The target is a nuclear transport factor 2 family protein.

Target sequence: MKNYLLLIMSSLFILSCTIDKKESIPVKNIELAKKSFAAFNAHNWELQASFFSDTCKYLDPSYGDKHVVVNRKEKAIKYASLEQTSPDIKDSITNIFGYEDKVVIQFTSTGTAITEKGKYKWSVPICCVFTYKDGIVIVDETYYNRGK

Starting binder sequence: GEEEELEKMKKLMKDLEKKFPKVDVSKAFKLVDEIEKKGKITLKEAIKLYAEVLTIYYELYYIFPDELDDEVEELAEKLERKAFKLIKKEVSKN

The predicted pose of the binder on its target:
């Protein structure tokens, strides 16, 4: 009886490990997106940029109305510059889901802009769509209202 | 080249100040003047300039959000894009 119980427990662990290894592409990409946001929130701009292709295409209001290519070094510098003006910048995920090669992230970006005239808290709800290839973001499309 | 982009940034800052006199462009404007006097820009200076332009952006959108119109927003967006273009140029030199 004890030996059969031990074998049954071992078989359940093996099956569980097998099931856990069977991930869909969207599930894996969702975890990579979460890691990229964790890197952002740690202000590790080089690590955060490493989740993106060096030829990644960006649609973002800060770049204008068209997709632009931004390499990893330029991306890391952009966010290091944002950190200089808003040292507490943080992106808090409110919803995340994926389908095929895409992950949609809804989040709130927050910070405190430090100027000579004072400190100004800002909060922006954002939706972005990451398109993945081989676990790397190749297109990043970000939508938000810049003010009013 | 880079000198042309710096002159366009100064024009954008003057146009922005004309449209919205409450905005303070003076630190960014002074930095562009200093860079022009040197005759070349470094990556460190491009980064500093971009940070000063972001400060202008935050003042417009978070101090005076009810006073923005489409023209002021367009000027601020063009200024930010030109400041980032200088970073891209300096990165490409390495």
């Amino acid at each position: 009886m004890k030996n059969y119980l031990l074998l049954i427990m071992s078989s359940l662990f093996i099956l569980s490990c097998t099931i856990d290894k069977k991930e869909s592409i969207p599930v894996k990409n969702i975890e990579l997106a979460k890691k990229s946001f964790a890197a952002f929130n740690a202000h590790n701009w080089e690590l955060q940029a490493s989740f993106f292709s060096d030829t990644c295409k960006y649609l973002d209001p800060s770049y204008g109305d068209k997709h632009v290519v931004v390499n990893r070094k330029e991306k890391a510098i952009k966010y290091a510059s944002l950190e200089q003006t808003s040292p507490d910048i943080k992106d808090s995920i409110t919803n995340i889901f994926g389908y095929e090669d895409k992950v949609v992230i809804q989040f709130t970006s927050t910070g405190t802009a430090i100027t000579e005239k004072g400190k100004y808290k800002w909060s922006v709800p954002i939706c972005c769509v990451f398109t993945y290839k081989d676990g790397i973001v190749i297109v990043d499309e970000t939508y938000y209202n810049r003010g009013k | 080249g880079e000198e042309e982009e710096l002159e366009k940034m100064k024009k954008l800052m003057k146009d922005l100040e004309k449209k919205f006199p409450k905005v303070d462009v003076s630190k960014a404007f002074k930095l562009v003047d200093e860079i022009e006097k040197k005759g070349k820009i470094t990556l460190k200076e491009a980064i500093k300039l971009y940070a000063e332009v972001l400060t202008i952006y935050y003042e417009l959108y978070y101090i005076f959000p009810d006073e923005l119109d489409d023209e002021v927003e367009e000027l601020a967006e063009k200024l930010e894009r030109k400041a980032f273009k200088l970073i891209k140029k300096e990165v490409s030199k390495n």

All structures and binding changes here are computed rather than measured, and reflect how a prediction model rates each mutant's interface.

## T55Q and E77D

The first mutant carries two swaps: T55Q in binder helix 3, where threonine rests against target T115, and E77D in helix 4, where glutamate only grazes target R146. It scores above the starting design and becomes the parent sequence.

Q55 lies against target T85 and hydrogen-bonds to the backbone of I114, while D77 forms a salt bridge with R146. Binder Y58 loses its contact with target W122. Either new polar interaction could account for the gain.

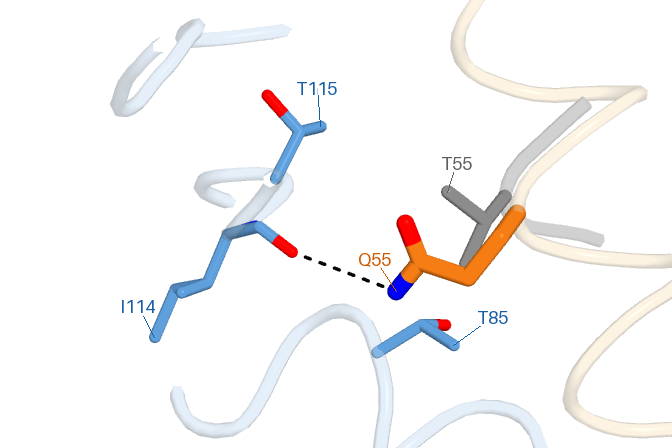
T55Q beside target T85, I114 and T115, with the old side chain in gray, the new one in orange and target residues in blue. Dashes in these pictures mark polar contacts in a single prediction; the description keeps to bonds found in a majority of the models.

## K88R

Binder K88, in helix 4, hydrogen-bonds to the backbone of target V69 and lies against E74, with which it forms a salt bridge. With the charge-preserving swap K88R, the design scores below the parent sequence.

Arginine makes the same interactions, so the contacts do not explain the loss. Its broader guanidinium group may simply fit less comfortably.

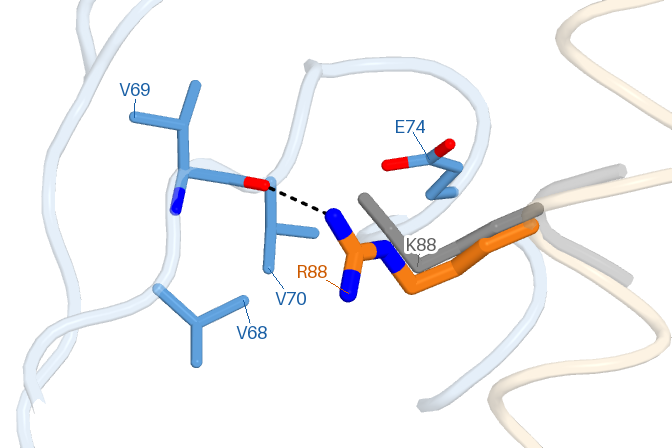
K88R with target V68, V69, V70 and E74.

## L54F

L54F enlarges a helix 3 leucine that sits against target S81 and L82. The mutant scores below the parent sequence.

Phenylalanine retains only the L82 contact. Binder Y58 regains target W122 but leaves T85, binder Y57 parts from target R146, and the salt bridge between binder E59 and target K117 breaks. These scattered changes suggest that the bulkier ring shifts how the helix is seated.

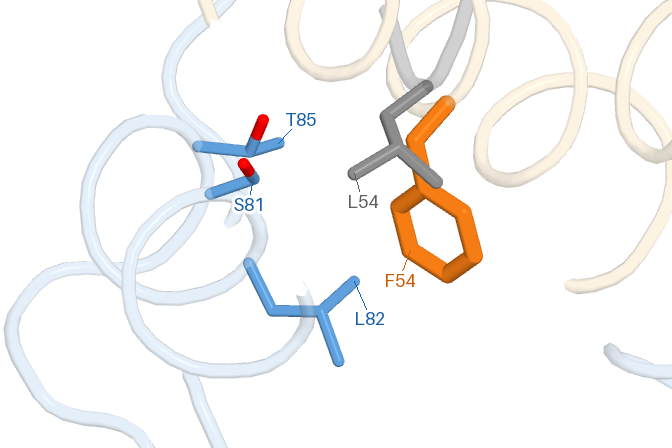
L54F next to target S81, L82 and T85.

## Y62W and F84I

Two aromatic residues change together. Y62W replaces a helix 3 tyrosine touching target W122, and F84I replaces a helix 4 phenylalanine nestled among target Y63, V70, E74 and K78. The pair scores far below the parent sequence.

The model can no longer place the binder reliably. Isoleucine may underfill the space occupied by F84, or tryptophan may crowd its surroundings, but the two effects cannot be separated.

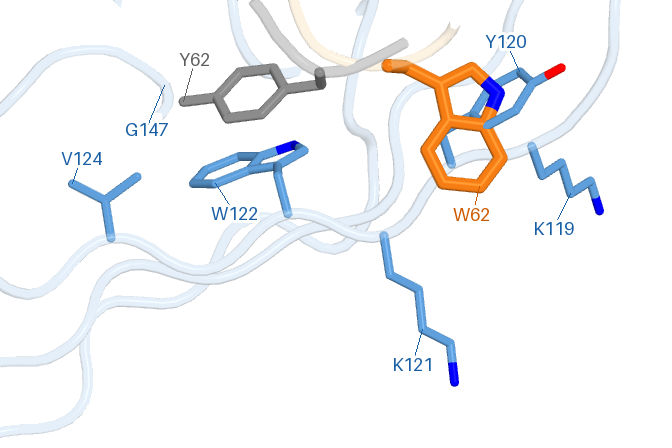
Y62W laid onto the earlier design's pose, near target Y120, W122, V124 and G147.

## Y61T

Binder Y61, in helix 3, leans on target loop residues R146 and G147. Y61T substitutes a small, branched side chain, and the result scores about level with the parent sequence, which is retained.

Threonine makes no lasting contact with the target, implying that the tyrosine's contacts add little to predicted binding.

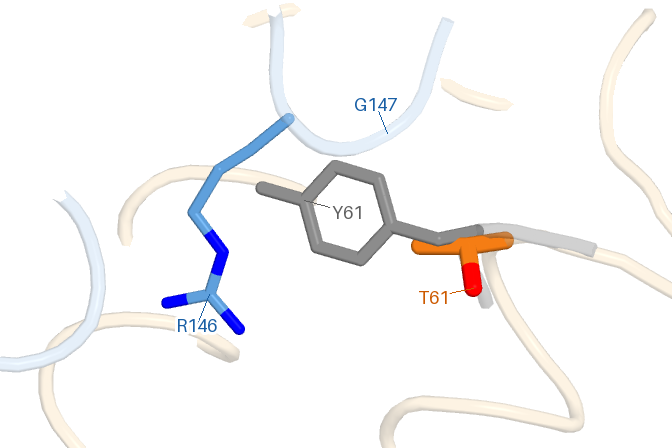
Y61T with target R146 and G147.

## Y61G

Y61G removes the same side chain from beside target R146 and G147 altogether. Again the score is essentially unchanged, and the parent sequence keeps its tyrosine.

Glycine has no stable target partner, although binder Q55 picks up a contact with target T115. Since glycine tends to destabilize helices, its acceptance suggests an undemanding position.

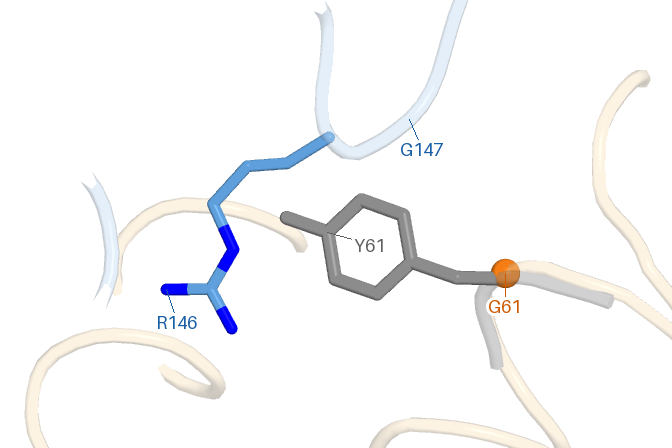
Y61G opposite target R146 and G147.

## Y61W

Y61W puts a larger ring system where tyrosine meets target R146 and G147. This mutant scores on a par with the parent sequence and is not carried forward.

Tryptophan touches the same residues as tyrosine. With small and large replacements faring alike, position 61 appears to border the interface without supporting it.

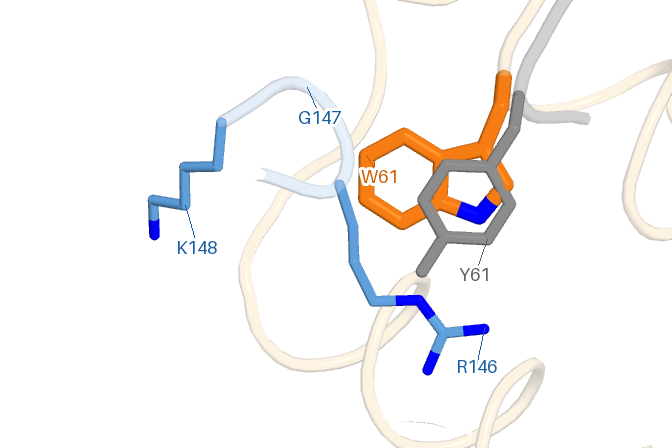
Y61W alongside target R146, G147 and K148.

## Y50D and D77E

Y50D replaces a helix 3 tyrosine lying against target K78 and S81, while D77E restores the original residue at a position now salt-bridged to target R146. Together they score below the parent sequence.

D50 forms a salt bridge with K78 and both touches and hydrogen-bonds to S81. E77 keeps the bridge to R146, and binder Y58 regains target W122. Exposed polar bonds, which compete with water, may be a poor exchange for a ring's broad surface, though the reversion at position 77 could also contribute.

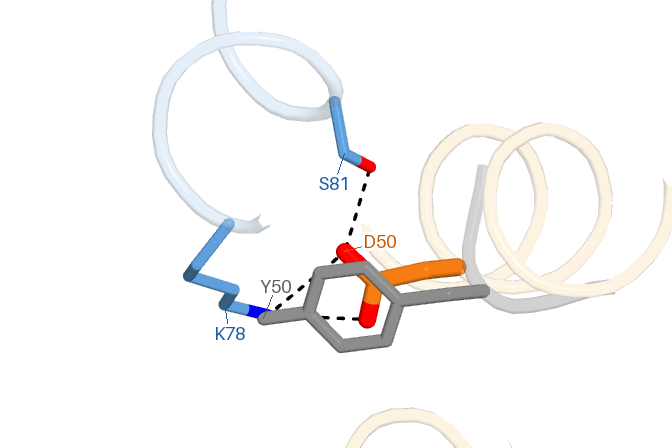
Y50D with target K78 and S81.

## Q55P and E59Q

In helix 3, Q55 touches target T85 and bonds to the I114 backbone, while E59 pairs with target K117. Combining Q55P with E59Q gives a mutant that scores far below the parent sequence.

No dependable binding geometry emerges. Proline lacks glutamine's side-chain amide and usually distorts a helix, making it a plausible cause, but neutralizing E59 also removes the charge needed for its salt bridge.

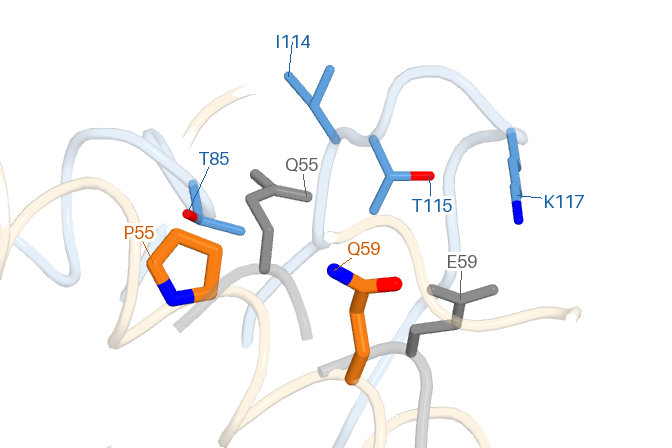
Q55P and E59Q with target T85, I114, T115 and K117.

## I63V and E80F

I63V trims a helix 3 residue in contact with target Y120, and E80F replaces a helix 4 glutamate salt-bridged to target R146. The mutant scores roughly even with the parent sequence, and neither swap is kept.

Valine still reaches Y120, while F80 settles against target S62. The new packing may offset the lost charge pair, or that pair may be dispensable while binder D77 is available to R146.

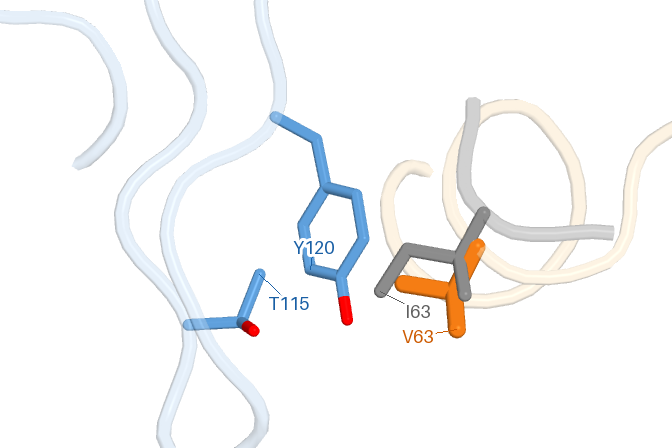
I63V near target T115 and Y120.

## Y50F and K88Y

Y50F removes the hydroxyl from the ring beside target K78 and S81, and K88Y replaces the lysine that engages target V69 and E74. This combination scores far below the parent sequence.

The binder's placement becomes uncertain. Losing the lysine's charge is chemically the greater change, and position 88 is sensitive even to arginine, but a role for the Y50 hydroxyl cannot be excluded.

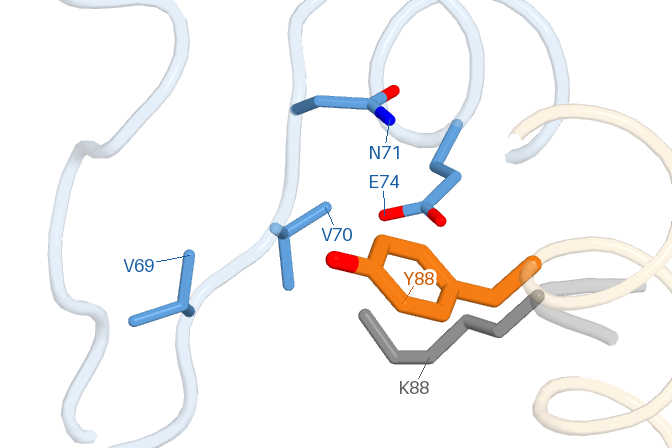
K88Y superimposed on the earlier design's pose, with target V69, V70, N71 and E74.

## L54F and Y62T

L54F, at the leucine touching target S81 and L82, is now paired with Y62T, at the tyrosine touching target W122. The design scores below the parent sequence.

T62 still meets W122, and F54 again keeps only L82. Binder Y57 loses target R146, while binder Y58 trades target T85 and A113 for W122. The resemblance to L54F alone suggests that this swap is enough to explain the decline, leaving the effect of Y62T unclear.

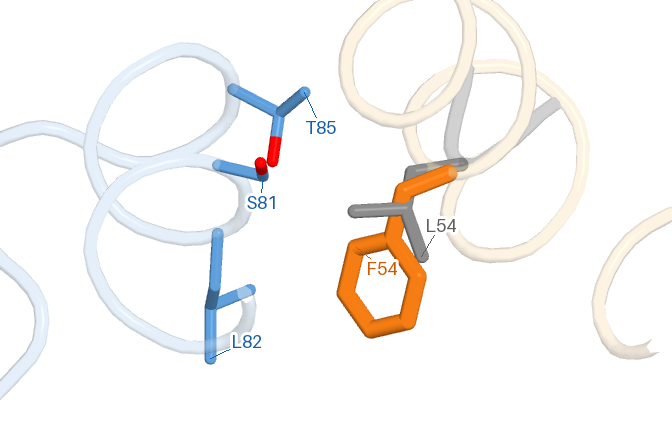
L54F in the double mutant, with target S81, L82 and T85.

## K27R and K88L

Binder K27, in helix 2, lies against target E116 and forms a salt bridge with it. K27R is combined with K88L, at the lysine bonded to target V69 and E74. The resulting mutant scores far below the parent sequence.

The predicted complex is too uncertain to assign contacts. Arginine preserves the charge at position 27, whereas a leucine side chain can make neither polar interaction at position 88. K88L is therefore the likelier cause, although it is not tested alone.

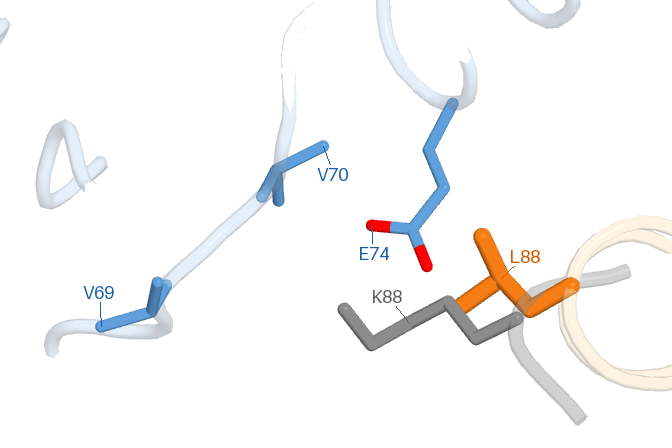
K88L with target V69, V70 and E74.

## K27E and Y50W

K27E reverses the charge facing target E116, and Y50W enlarges the ring against target K78 and S81. With both swaps, the binder scores far below the parent sequence.

The model finds no convincing arrangement of the two chains. Repulsion between E27 and E116 is a reasonable explanation, as is a poor fit of the tryptophan, and both may apply.

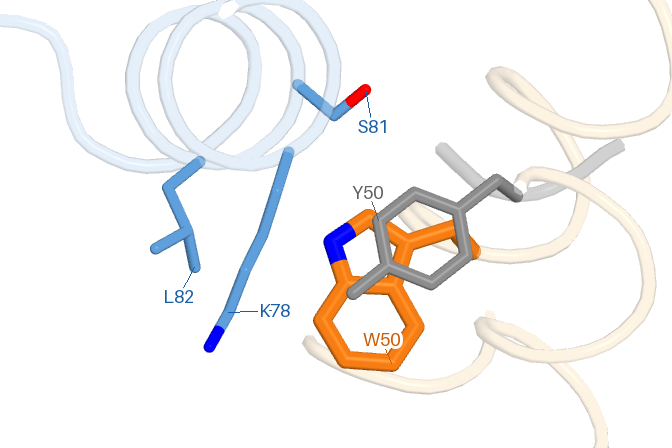
Y50W beside target K78, S81 and L82.

## A51K

Binder A51, in helix 3, only brushes target Q84 and T85. A51K lengthens this side chain and adds a positive charge. The mutant scores far above the parent sequence and takes its place.

K51 lies along target S81 and Q84, and binder Y58 gains a hydrogen bond to target T85. No new salt bridge appears, so the benefit probably comes from reach, with lysine's long chain covering a part of the target helix that alanine leaves open.

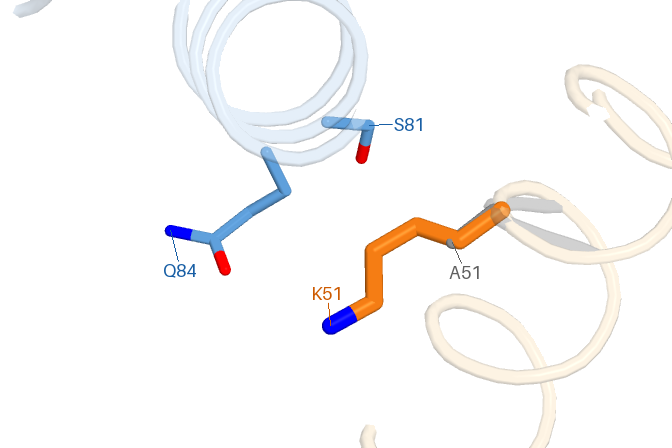
A51K with target S81 and Q84.

## Y57M and R81Q

On the parent sequence now containing K51, Y57M replaces a helix 3 tyrosine resting on target R146, and R81Q replaces a helix 4 arginine against target Y63 and G64. The pair scores above the parent sequence, and both swaps are carried forward.

M57 scarcely reaches R146, while Q81 retains the arginine's contacts. Binder E80 gains contact with target S62, and a backbone hydrogen bond from binder K22 to target K117 disappears. These changes offer no clear explanation, and neither swap can be credited alone.

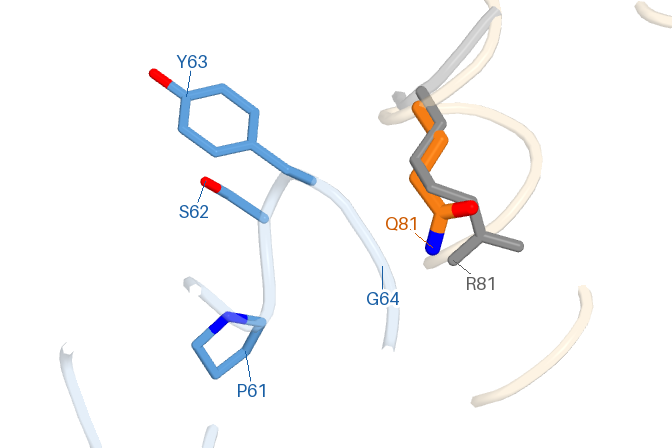
R81Q near target P61, S62, Y63 and G64.

## E80Q and K88R

E80Q neutralizes the glutamate that touches target S62 and pairs with R146, while K88R again replaces the lysine engaging target V69 and E74. This mutant scores below the parent sequence.

Q80 still touches S62 and R88 still touches E74, but both salt bridges and the hydrogen bond to V69 are gone. Those losses plausibly explain the result. Because K88R is unfavorable alone, the cost of E80Q remains unknown.

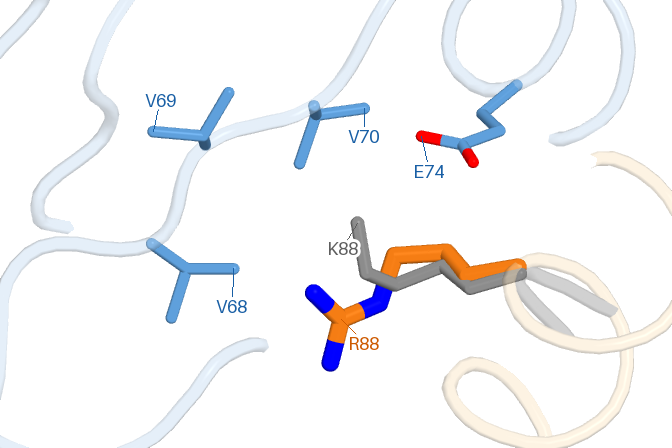
K88R in the double mutant, with target V68, V69, V70 and E74.

## What the predictions favor

The best design carries A51K, T55Q, Y57M, E77D and R81Q. It scores far above the starting binder, and its interface is predicted with confidence.

Final binder sequence: GEEEELEKMKKLMKDLEKKFPKVDVSKAFKLVDEIEKKGKITLKEAIKLYKEVLQIMYELYYIFPDELDDEVEELADKLEQKAFKLIKKEVSKN

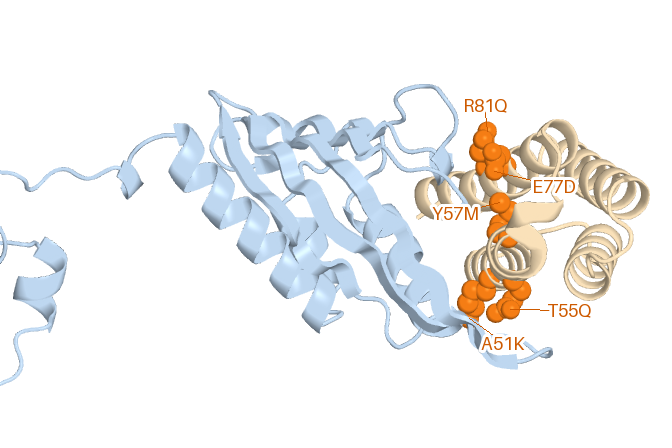
The final complex, with the target in pale blue, the binder in pale orange and side chains that differ from the start as orange spheres.

The predictions favor a binder whose helix 3 closely follows the target from I77 to S86. Hydrophobic L43 and I47 cover target I77, tyrosine at 50 meets K78 and S81, and leucine suits position 54 better than phenylalanine. The clearest single gain comes from a long side chain at 51, where lysine also hydrogen-bonds to target Q84 in the final model. Further along, binder Q55 bonds to the target I114 backbone and binder Y58 to target T85 and S86, while binder Y62 and I63 meet the target's W122 and Y120.

On helix 4, the favored design seats aromatic F84 among target Y63, V70, E74 and K78, places glutamine at 81, and keeps lysine at 88 for target V69 and E74. Complementary charges complete the interface: binder D77 and E80 face target R146, binder E59 faces target K117, and binder K27 faces target E116. These charged positions change only in double mutants, so their individual importance is less certain.

Position 61 tolerates very different sizes, and position 57 need not be aromatic. The predictions argue most directly against phenylalanine at 54 and against replacing K88. On the weaker evidence of paired swaps, they also discourage proline within helix 3, an acid at 27, a smaller residue at 84 and substitutions for Y50.